# Fitting a nanobody to a YlxR family protein

The surface covered in this study combined short β-strands, glycine-rich loops, part of a helix and the C-terminal tail of a YlxR family protein from Actinomycetota. The binder was a 125-residue nanobody.

Target sequence: MGPERTCIGCRRRTPQAELARISWSDPDGGGQGGLVVGRGGVGRGAWLHPDVGCAEALRPGALARALRRPLTDGQVAALLTAWPPR

Starting nanobody: QVQLVESGGGSVQAGGSLRLSCAASGYIDSGYTLGWFRQAPGKEREGVAALYVPRDITYYADSVKGRFTVSLDNAKNTVYLQMNSLKPEDTALYYCAATGELILGVNGQPYYDYWGQGTQVTVSA

Structure prediction before any mutation:
Amino acid sequence: MGPERTCIGCRRRTPQAELARISWSDPDGGGQGGLVVGRGGVGRGAWLHPDVGCAEALRPGALARALRRPLTDGQVAALLTAWPPR
Amino acid sequence: QVQLVESGGGSVQAGGSLRLSCAASGYIDSGYTLGWFRQAPGKEREGVAALYVPRDITYYADSVKGRFTVSLDNAKNTVYLQMNSLKPEDTALYYCAATGELILGVNGQPYYDYWGQGTQVTVSA
Repeated sequence: MGPERTCIGCRRRTPQAELARISWSDPDGGGQGGLVVGRGGVGRGAWLHPDVGCAEALRPGALARALRRPLTDGQVAALLTAWPPR
Repeated sequence: QVQLVESGGGSVQAGGSLRLSCAASGYIDSGYTLGWFRQAPGKEREGVAALYVPRDITYYADSVKGRFTVSLDNAKNTVYLQMNSLKPEDTALYYCAATGELILGVNGQPYYDYWGQGTQVTVSA
């Protein structure tokens, strides 16, 4: 039994292995950071089922709150356009 | 193992154009994101452009938007960076990079697994 996380879309507690991890990367600290989906992220992560349904269920501001950082509408839209990850 | 080899660098006057090429081995077809980075003398390497291949989504640093275009030729397994309206501040060693991660922007450098050796671009005033 592996660790569980709450999906930020459907809000269900789910085994971590079934979720995609979204994190913020700002390696130079200059404010030009971006969202990364994948295994290697450092720091705070948000977890979302890799399906369209949970992406569509994502409430305004949920991702920014989960990552504890402001996000532009463009950054959120880019994530949703790329969802689900492969 | 993926190997990346850049070419097309050179010297050009400001306002000119160059097209960089990055030839990739067969392993690149499993990657999700292809990126171009550059490093000027005395500066940290910075992201310039990225292409998320599965959905054909591109990203550019603000400093190059409207001037640079990234593209992929799947038949040749080659990624390109078309650089127009070049400025002296574009002078740098340019690197091609690839990763299997989904990178939504140009600032995913720590997540890139494969890197080329770089090709020099020099823009004179």

All structures were modeled, so every binding effect described here is a prediction rather than a measurement. Positions are numbered sequentially along each chain, not by an antibody scheme. Each candidate was made by substituting nanobody residues in the current lead and was then compared with it. The starting design, the first lead, could not be placed reliably on the target.

## 1. Positions 54, 101 and 102

The first candidate changed P to E at position 54 in CDR2, along with E to L at 101 and L to W at 102 in CDR3. None of the original residues had established contacts. The combination was predicted to destabilize the complex. Its placement remained uncertain, leaving no structural explanation, and the starting design was kept.

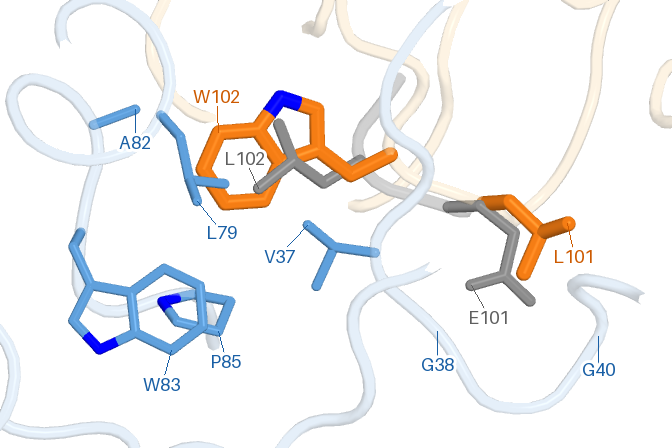
L to W at 102 and E to L at 101 near target V37, G38 and A82, with old side chains gray, new ones orange and target residues blue. Only one of the repeated predictions is pictured each time, with dashes for its possible hydrogen bonds; the discussion ignores those that don't recur across predictions.

## 2. Position 102

This candidate changed only L to D at position 102, where the leucine had no known partner. Destabilization was predicted, again without a dependable binding orientation. Aspartate is costly to bury without a polar partner, but the model could not show whether that mattered. The lead was unchanged.

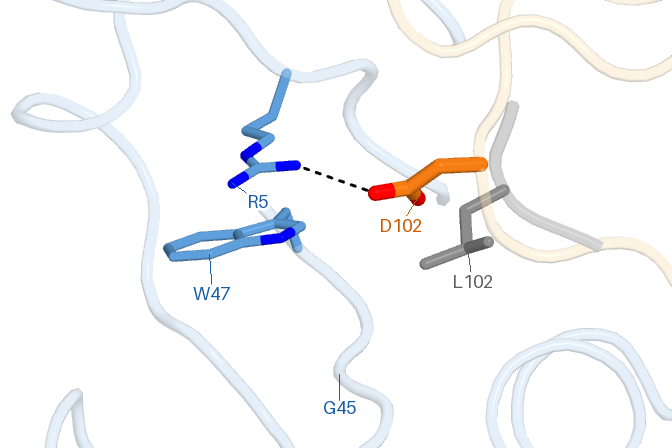
L to D at 102 with target R5, G45 and W47, the old binder laid onto the new pose.

## 3. Positions 57 and 101

I to L at position 57 in CDR2 was paired with E to M at 101, both sites still lacking defined contacts. The pair was predicted to leave the stability of the complex about the same. No reliable arrangement emerged, and neither substitution was retained.

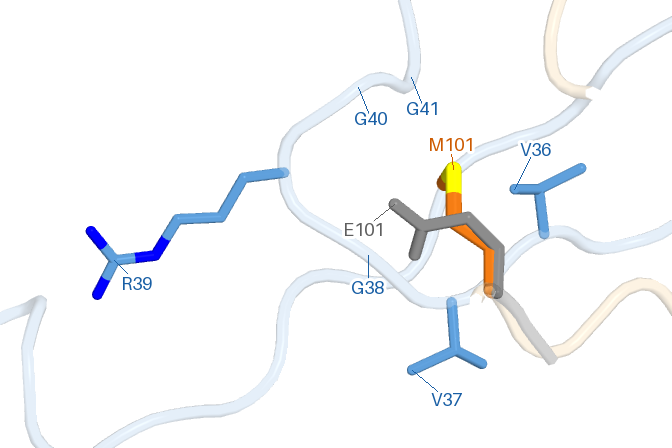
E to M at 101 beside target residues V36 to G41.

## 4. Position 102

Next came L to I at position 102, exchanging a leucine with no assigned contacts for its β-branched isomer. This was predicted to stabilize the complex greatly, and the candidate became the current lead.

The nanobody now had a well-defined place. I102 formed a main-chain hydrogen bond with target V37 and rested against target V37 and P85. Nearby, nanobody L104 paired its backbone with target L35, so CDR3 ran along a target strand. Isoleucine favors extended backbones and may have encouraged this pairing in this sequence, although leucine can make the same bond.

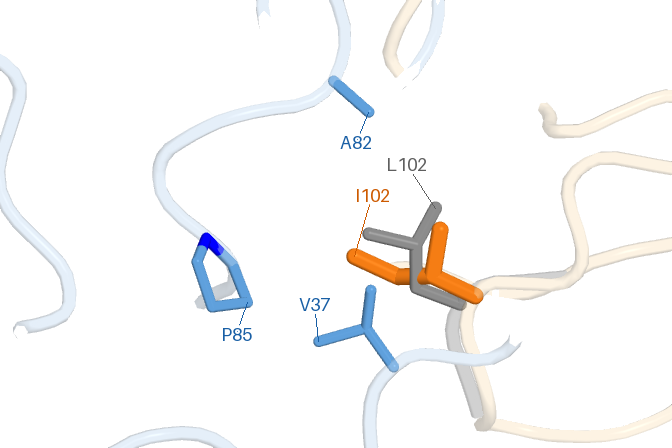
L to I at 102 among target V37, A82 and P85.

## 5. Positions 104 and 105

Two CDR3 neighbors changed together: L to M at position 104 and G to D at 105. Besides its backbone bond, L104 had nestled among target L35, A78, L79 and A82, while G105 had grazed target G33 and G34. The model predicted a large destabilization, and the placement became unreliable. Methionine may have fitted the nonpolar patch less well, or aspartate may have crowded the glycines. The I102 lead stayed.

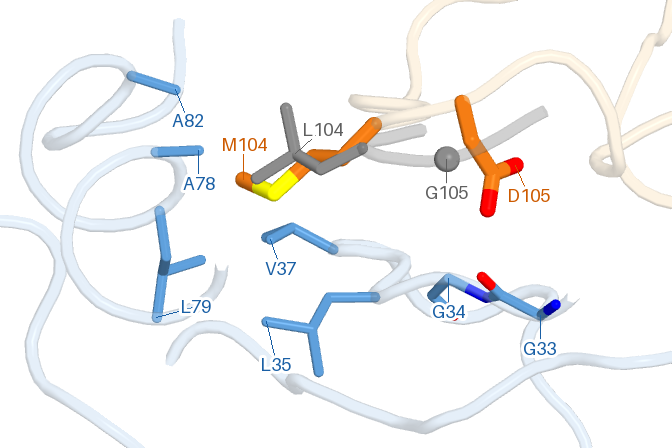
L to M at 104 and G to D at 105 near target G33, G34, L35, A78 and L79.

## 6. Positions 52, 102 and 104

This candidate combined Y to W at position 52 in CDR2, I to M at 102 and L to Y at 104. Y52 had touched target A82, and the other two had paired with the target strand. Together they were predicted to destabilize the complex severely, and none was kept. No trustworthy pose remained. Reshaping both strand-pairing residues may have spoiled the fit, but the tryptophan could equally have been responsible.

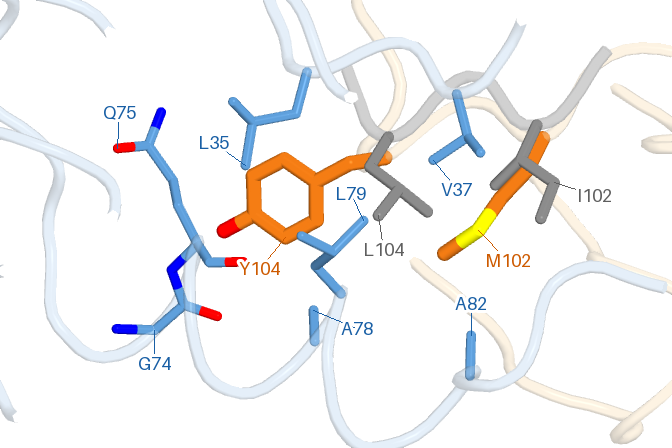
L to Y at 104 and I to M at 102 with target L35, V37, A78, L79 and A82.

## 7. Position 54

P to Y at position 54 replaced a CDR2 proline that had no consistent target contact. A large predicted destabilization followed, so proline stayed. Y54 did lie against target R86, and nanobody S30 and N107 gained contacts with target R86 and Q32, but nanobody I103 lost target V36. That loss, or a change in loop shape without proline, may have outweighed the additions.

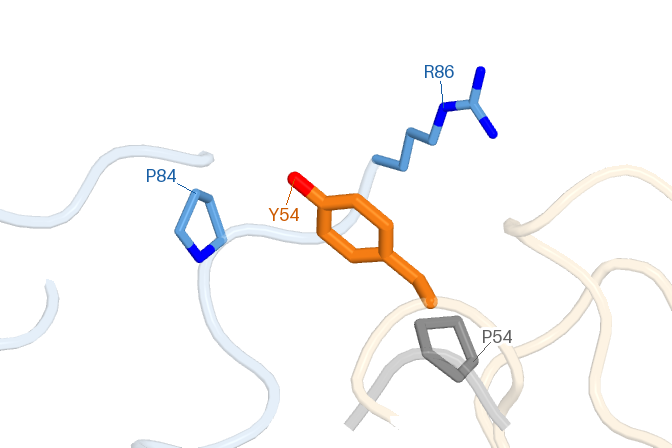
P to Y at 54 beside target P84 and R86.

## 8. Positions 55, 59 and 104

The substitutions here were R to Y at position 55, Y to P at 59 and L to M at 104. In CDR2, R55 had touched target T81 and hydrogen-bonded to its backbone, and Y59 had brushed target A78. L104 had occupied the patch around target L35.

The set was predicted to destabilize the complex sharply and was discarded. With the orientation now uncertain, no single cause could be identified, although losing L104 was a feature shared with candidates 5 and 6.

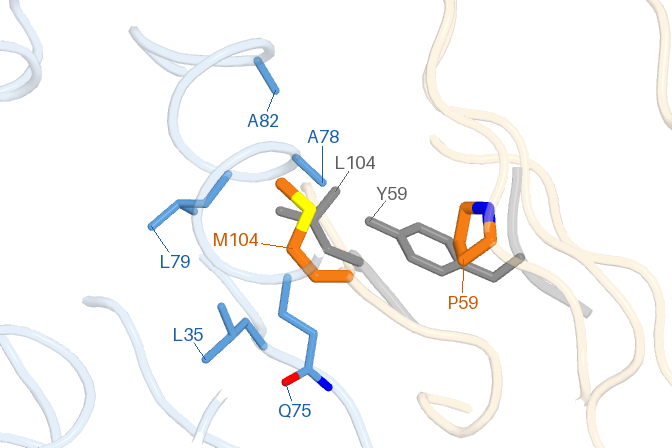
L to M at 104 and Y to P at 59 near target L35, Q75, A78 and L79.

## 9. Positions 101 and 110

E to P at position 101 accompanied P to E at 110, both in CDR3. E101 had lain against target G38, and P110 against target P27. The prediction was a much less stable complex with no dependable pose, so the lead stood. Proline restricts the backbone and may have distorted the approach to the strand pairing at 102, though it was not tested alone.

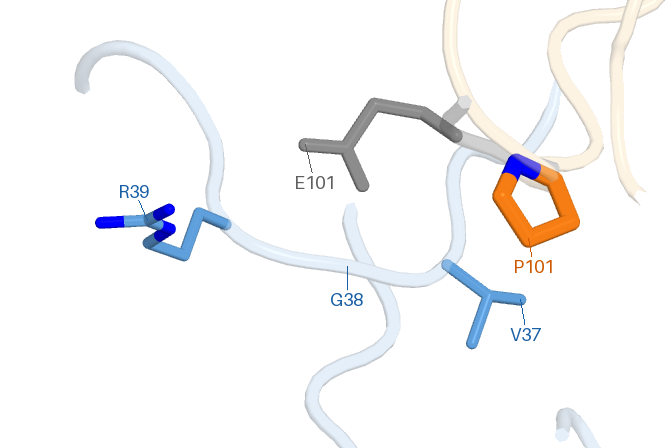
E to P at 101 near target V37, G38 and R39, the variant laid onto the earlier design's pose.

## 10. Position 52

Y to W at position 52 was now tried alone, enlarging the ring that touched target A82. It was predicted to destabilize the complex strongly, and tyrosine was kept. W52 still met target A82, and nanobody D62 even reached target Q32, so the contacts did not explain the result. This substitution might also account for the outcome of candidate 6.

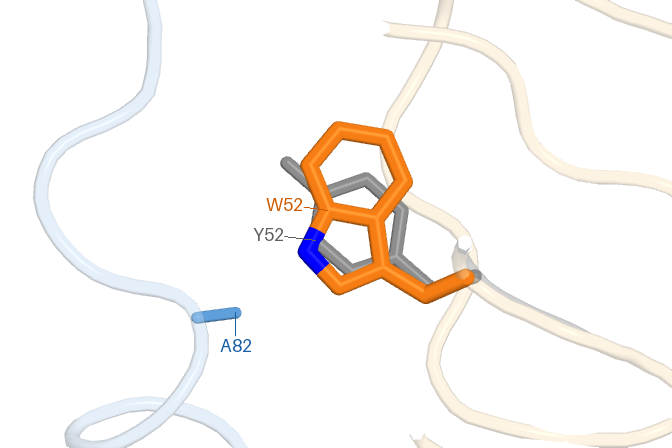
Y to W at 52 against target A82.

## 11. Positions 101 and 110

This candidate joined E to F at position 101 with P to E at 110, again replacing the residues that touched target G38 and P27. The pair was predicted to stabilize the complex greatly, and both substitutions entered the new lead.

F101 spread across target V36, G38, R39 and G40. Glycines leave the backbone exposed, which probably suited a flat ring. E110 hydrogen-bonded to target S25, despite lying near the negative target D28. Nanobody N107 moved from target P27 to S25 and G33, nanobody R55 traded its bond to target T81 for one to P84, and nanobody L104 lost target A82. Since candidate 9 also carried E110, the residue at 101 separated the two outcomes, but the contribution of E110 remained unknown.

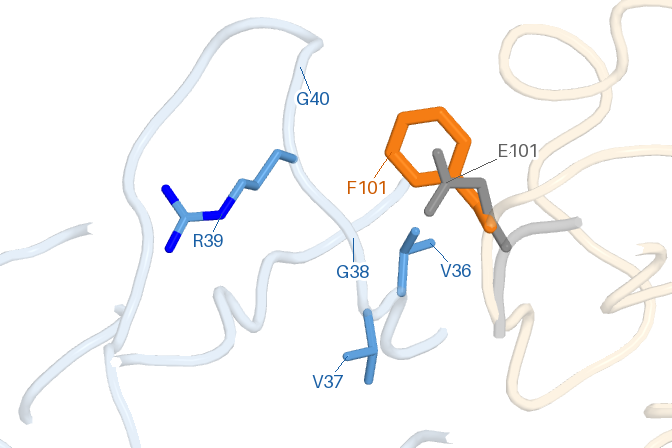
E to F at 101 over target residues V36 to G40.

## 12. Positions 108 and 110

G to R at position 108 was combined with E to L at 110. The backbone of G108 had hydrogen-bonded to target S25 and D28, and E110 had also bonded to target S25. Modeling predicted that the complex would be heavily destabilized, so the lead was retained.

R108 bonded instead to the backbone of target Q32 and G33, and the backbone of L110 bonded to target D28. Nanobody N107 lost target S25 and G33. Giving up the polar network around S25 was a plausible cause.

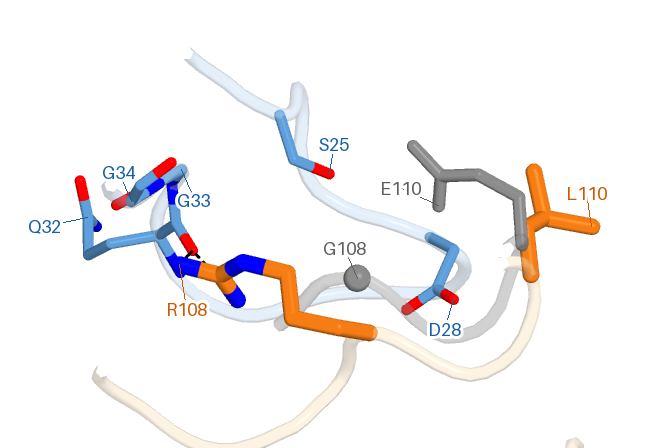
G to R at 108 and E to L at 110 near target S25, D28, Q32 and G33.

## 13. Positions 57, 102 and 107

This candidate carried I to T at position 57, I to L at 102 and N to D at 107. I57 had leaned on target T81 and A82, I102 on target V37 and P85, and N107 on target G33 and G34 while bonding to S25. The trio was predicted to destabilize the complex and was set aside.

T57 made only glancing contact, whereas L102 preserved the bond to target V37 and reached A82. D107 bonded to the target loop's backbone but sat near the like-charged target D28. Other contacts shifted too, including nanobody R55 losing its bond to target W83. Thinner packing at 57 or charge repulsion may have contributed.

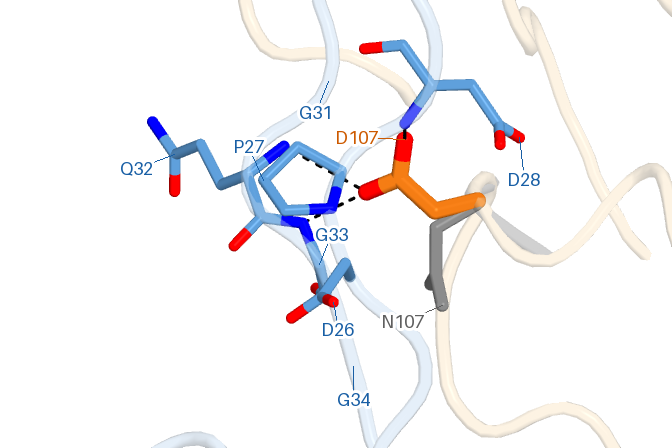
N to D at 107 beside target P27, D28, G31, Q32 and G33.

## 14. Positions 55, 108 and 111

R to F at position 55 came with G to H at 108 and Y to H at 111. R55 had hydrogen-bonded to the backbone of target A82, W83 and P84, G108 had bonded to target S25 and D28, and Y111 had touched target V36.

A steep destabilization was predicted, the nanobody could no longer be placed with confidence, and the lead stayed. Phenylalanine cannot donate arginine's side-chain hydrogen bonds, and position 108 may have had little room, but the effects could not be separated.

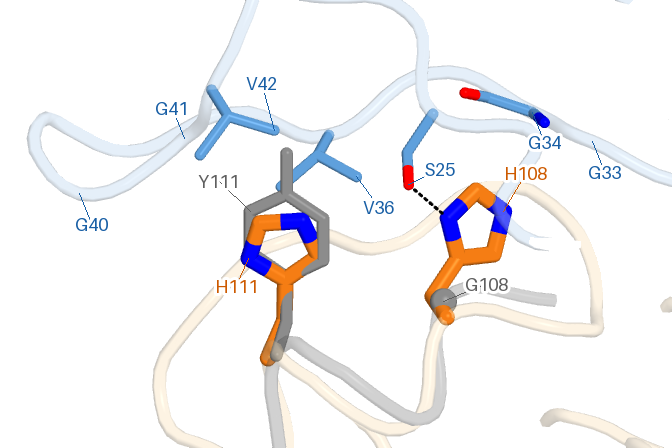
G to H at 108 and Y to H at 111 with target S25, G33, G34, V36 and G41.

## 15. Positions 101 and 107

F to R at position 101 was paired with N to D at 107. The phenylalanine had covered target V36 and G38 to G40, and the asparagine had bonded to target S25. Predicted stability was essentially unchanged, and the lead was kept.

R101 touched target G38 and bonded to the backbone of R39. D107 bonded to the backbone of target Q32 and G33, close to the negative D26. Nanobody D29 gained a salt bridge with target R86, and nanobody R55 returned to target T81. New polar contacts may have offset the lost aromatic packing.

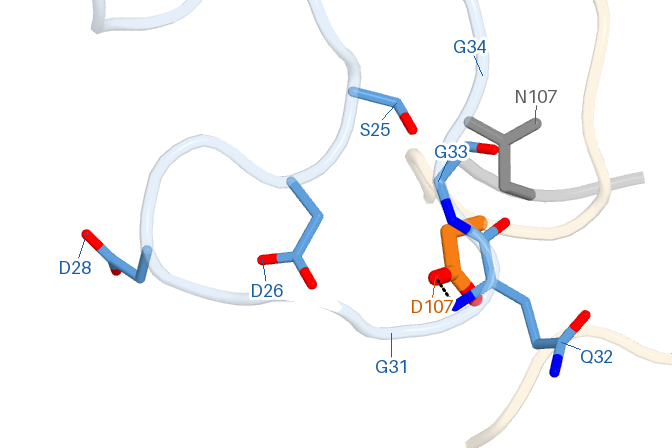
N to D at 107 near target S25, D26, Q32 and G33.

## 16. Positions 100, 102 and 107

Three CDR3 substitutions came together: G to R at position 100, I to L at 102 and N to Y at 107. G100 had no persistent contact, I102 had met target V37 and P85, and N107 had engaged target S25, G33 and G34. The combination was predicted to stabilize the complex and became the current lead.

Y107 lay across target G33, G34 and L35 and hydrogen-bonded to the backbone of L35, while nanobody L104 lost its own bond there. L102 kept the pairing with target V37 and touched A82, and R100 found no regular partner. Nanobody Y52 exchanged target A82 for a bond to the R86 backbone, and nanobody G108 lost its bond to target D28. Another ring over exposed glycines was a plausible benefit, though no substitution was isolated.

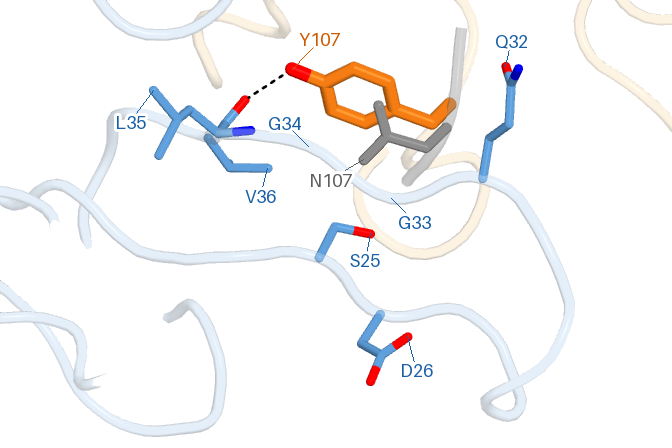
N to Y at 107 alongside target G33, G34 and L35.

## What this target wants from a binder

Candidate 16 was the best design overall, predicted to form a far more stable complex than the start, with a well-defined interface. It differed from the start at R100, F101, L102, Y107 and E110.

Final nanobody: QVQLVESGGGSVQAGGSLRLSCAASGYIDSGYTLGWFRQAPGKEREGVAALYVPRDITYYADSVKGRFTVSLDNAKNTVYLQMNSLKPEDTALYYCAATRFLILGVYGQEYYDYWGQGTQVTVSA

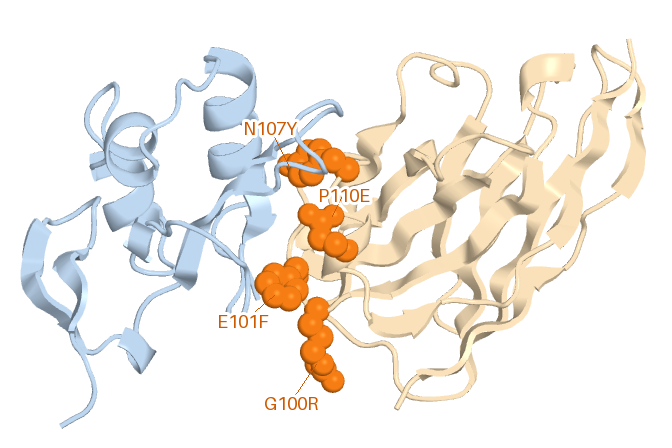
The final complex, with the target pale blue, the nanobody pale orange and side chains that differ from the start as orange spheres.

The predictions favored a CDR3 running along target L35 to V37, with branched aliphatic residues at nanobody positions 102 to 104. Isoleucine at 102 first established the pose, but leucine served in the final sequence. I103 met target V36, and L104 filled the patch formed by target L35, A78 and L79.

On either side, the favored design laid aromatic rings over the target's glycines, with nanobody F101 on G38 to G41 and Y107 on G33 and G34. Arginine at 101 was tolerated alongside D107. Further along CDR3, it kept a small G108, a polar E110 bonded to target S25, and Y111 against target V36. In CDR2, Y52 and R55 supplied hydrogen bonds to the backbone of the target's tail, while I57 gave nonpolar contact with target T81 and A82.

The predictions argued most directly against tryptophan at 52, tyrosine at 54 and, in the starting sequence, aspartate at 102. Proline at 101 and replacements of R55, L104 or G108 also fared poorly, though only in combination with other substitutions.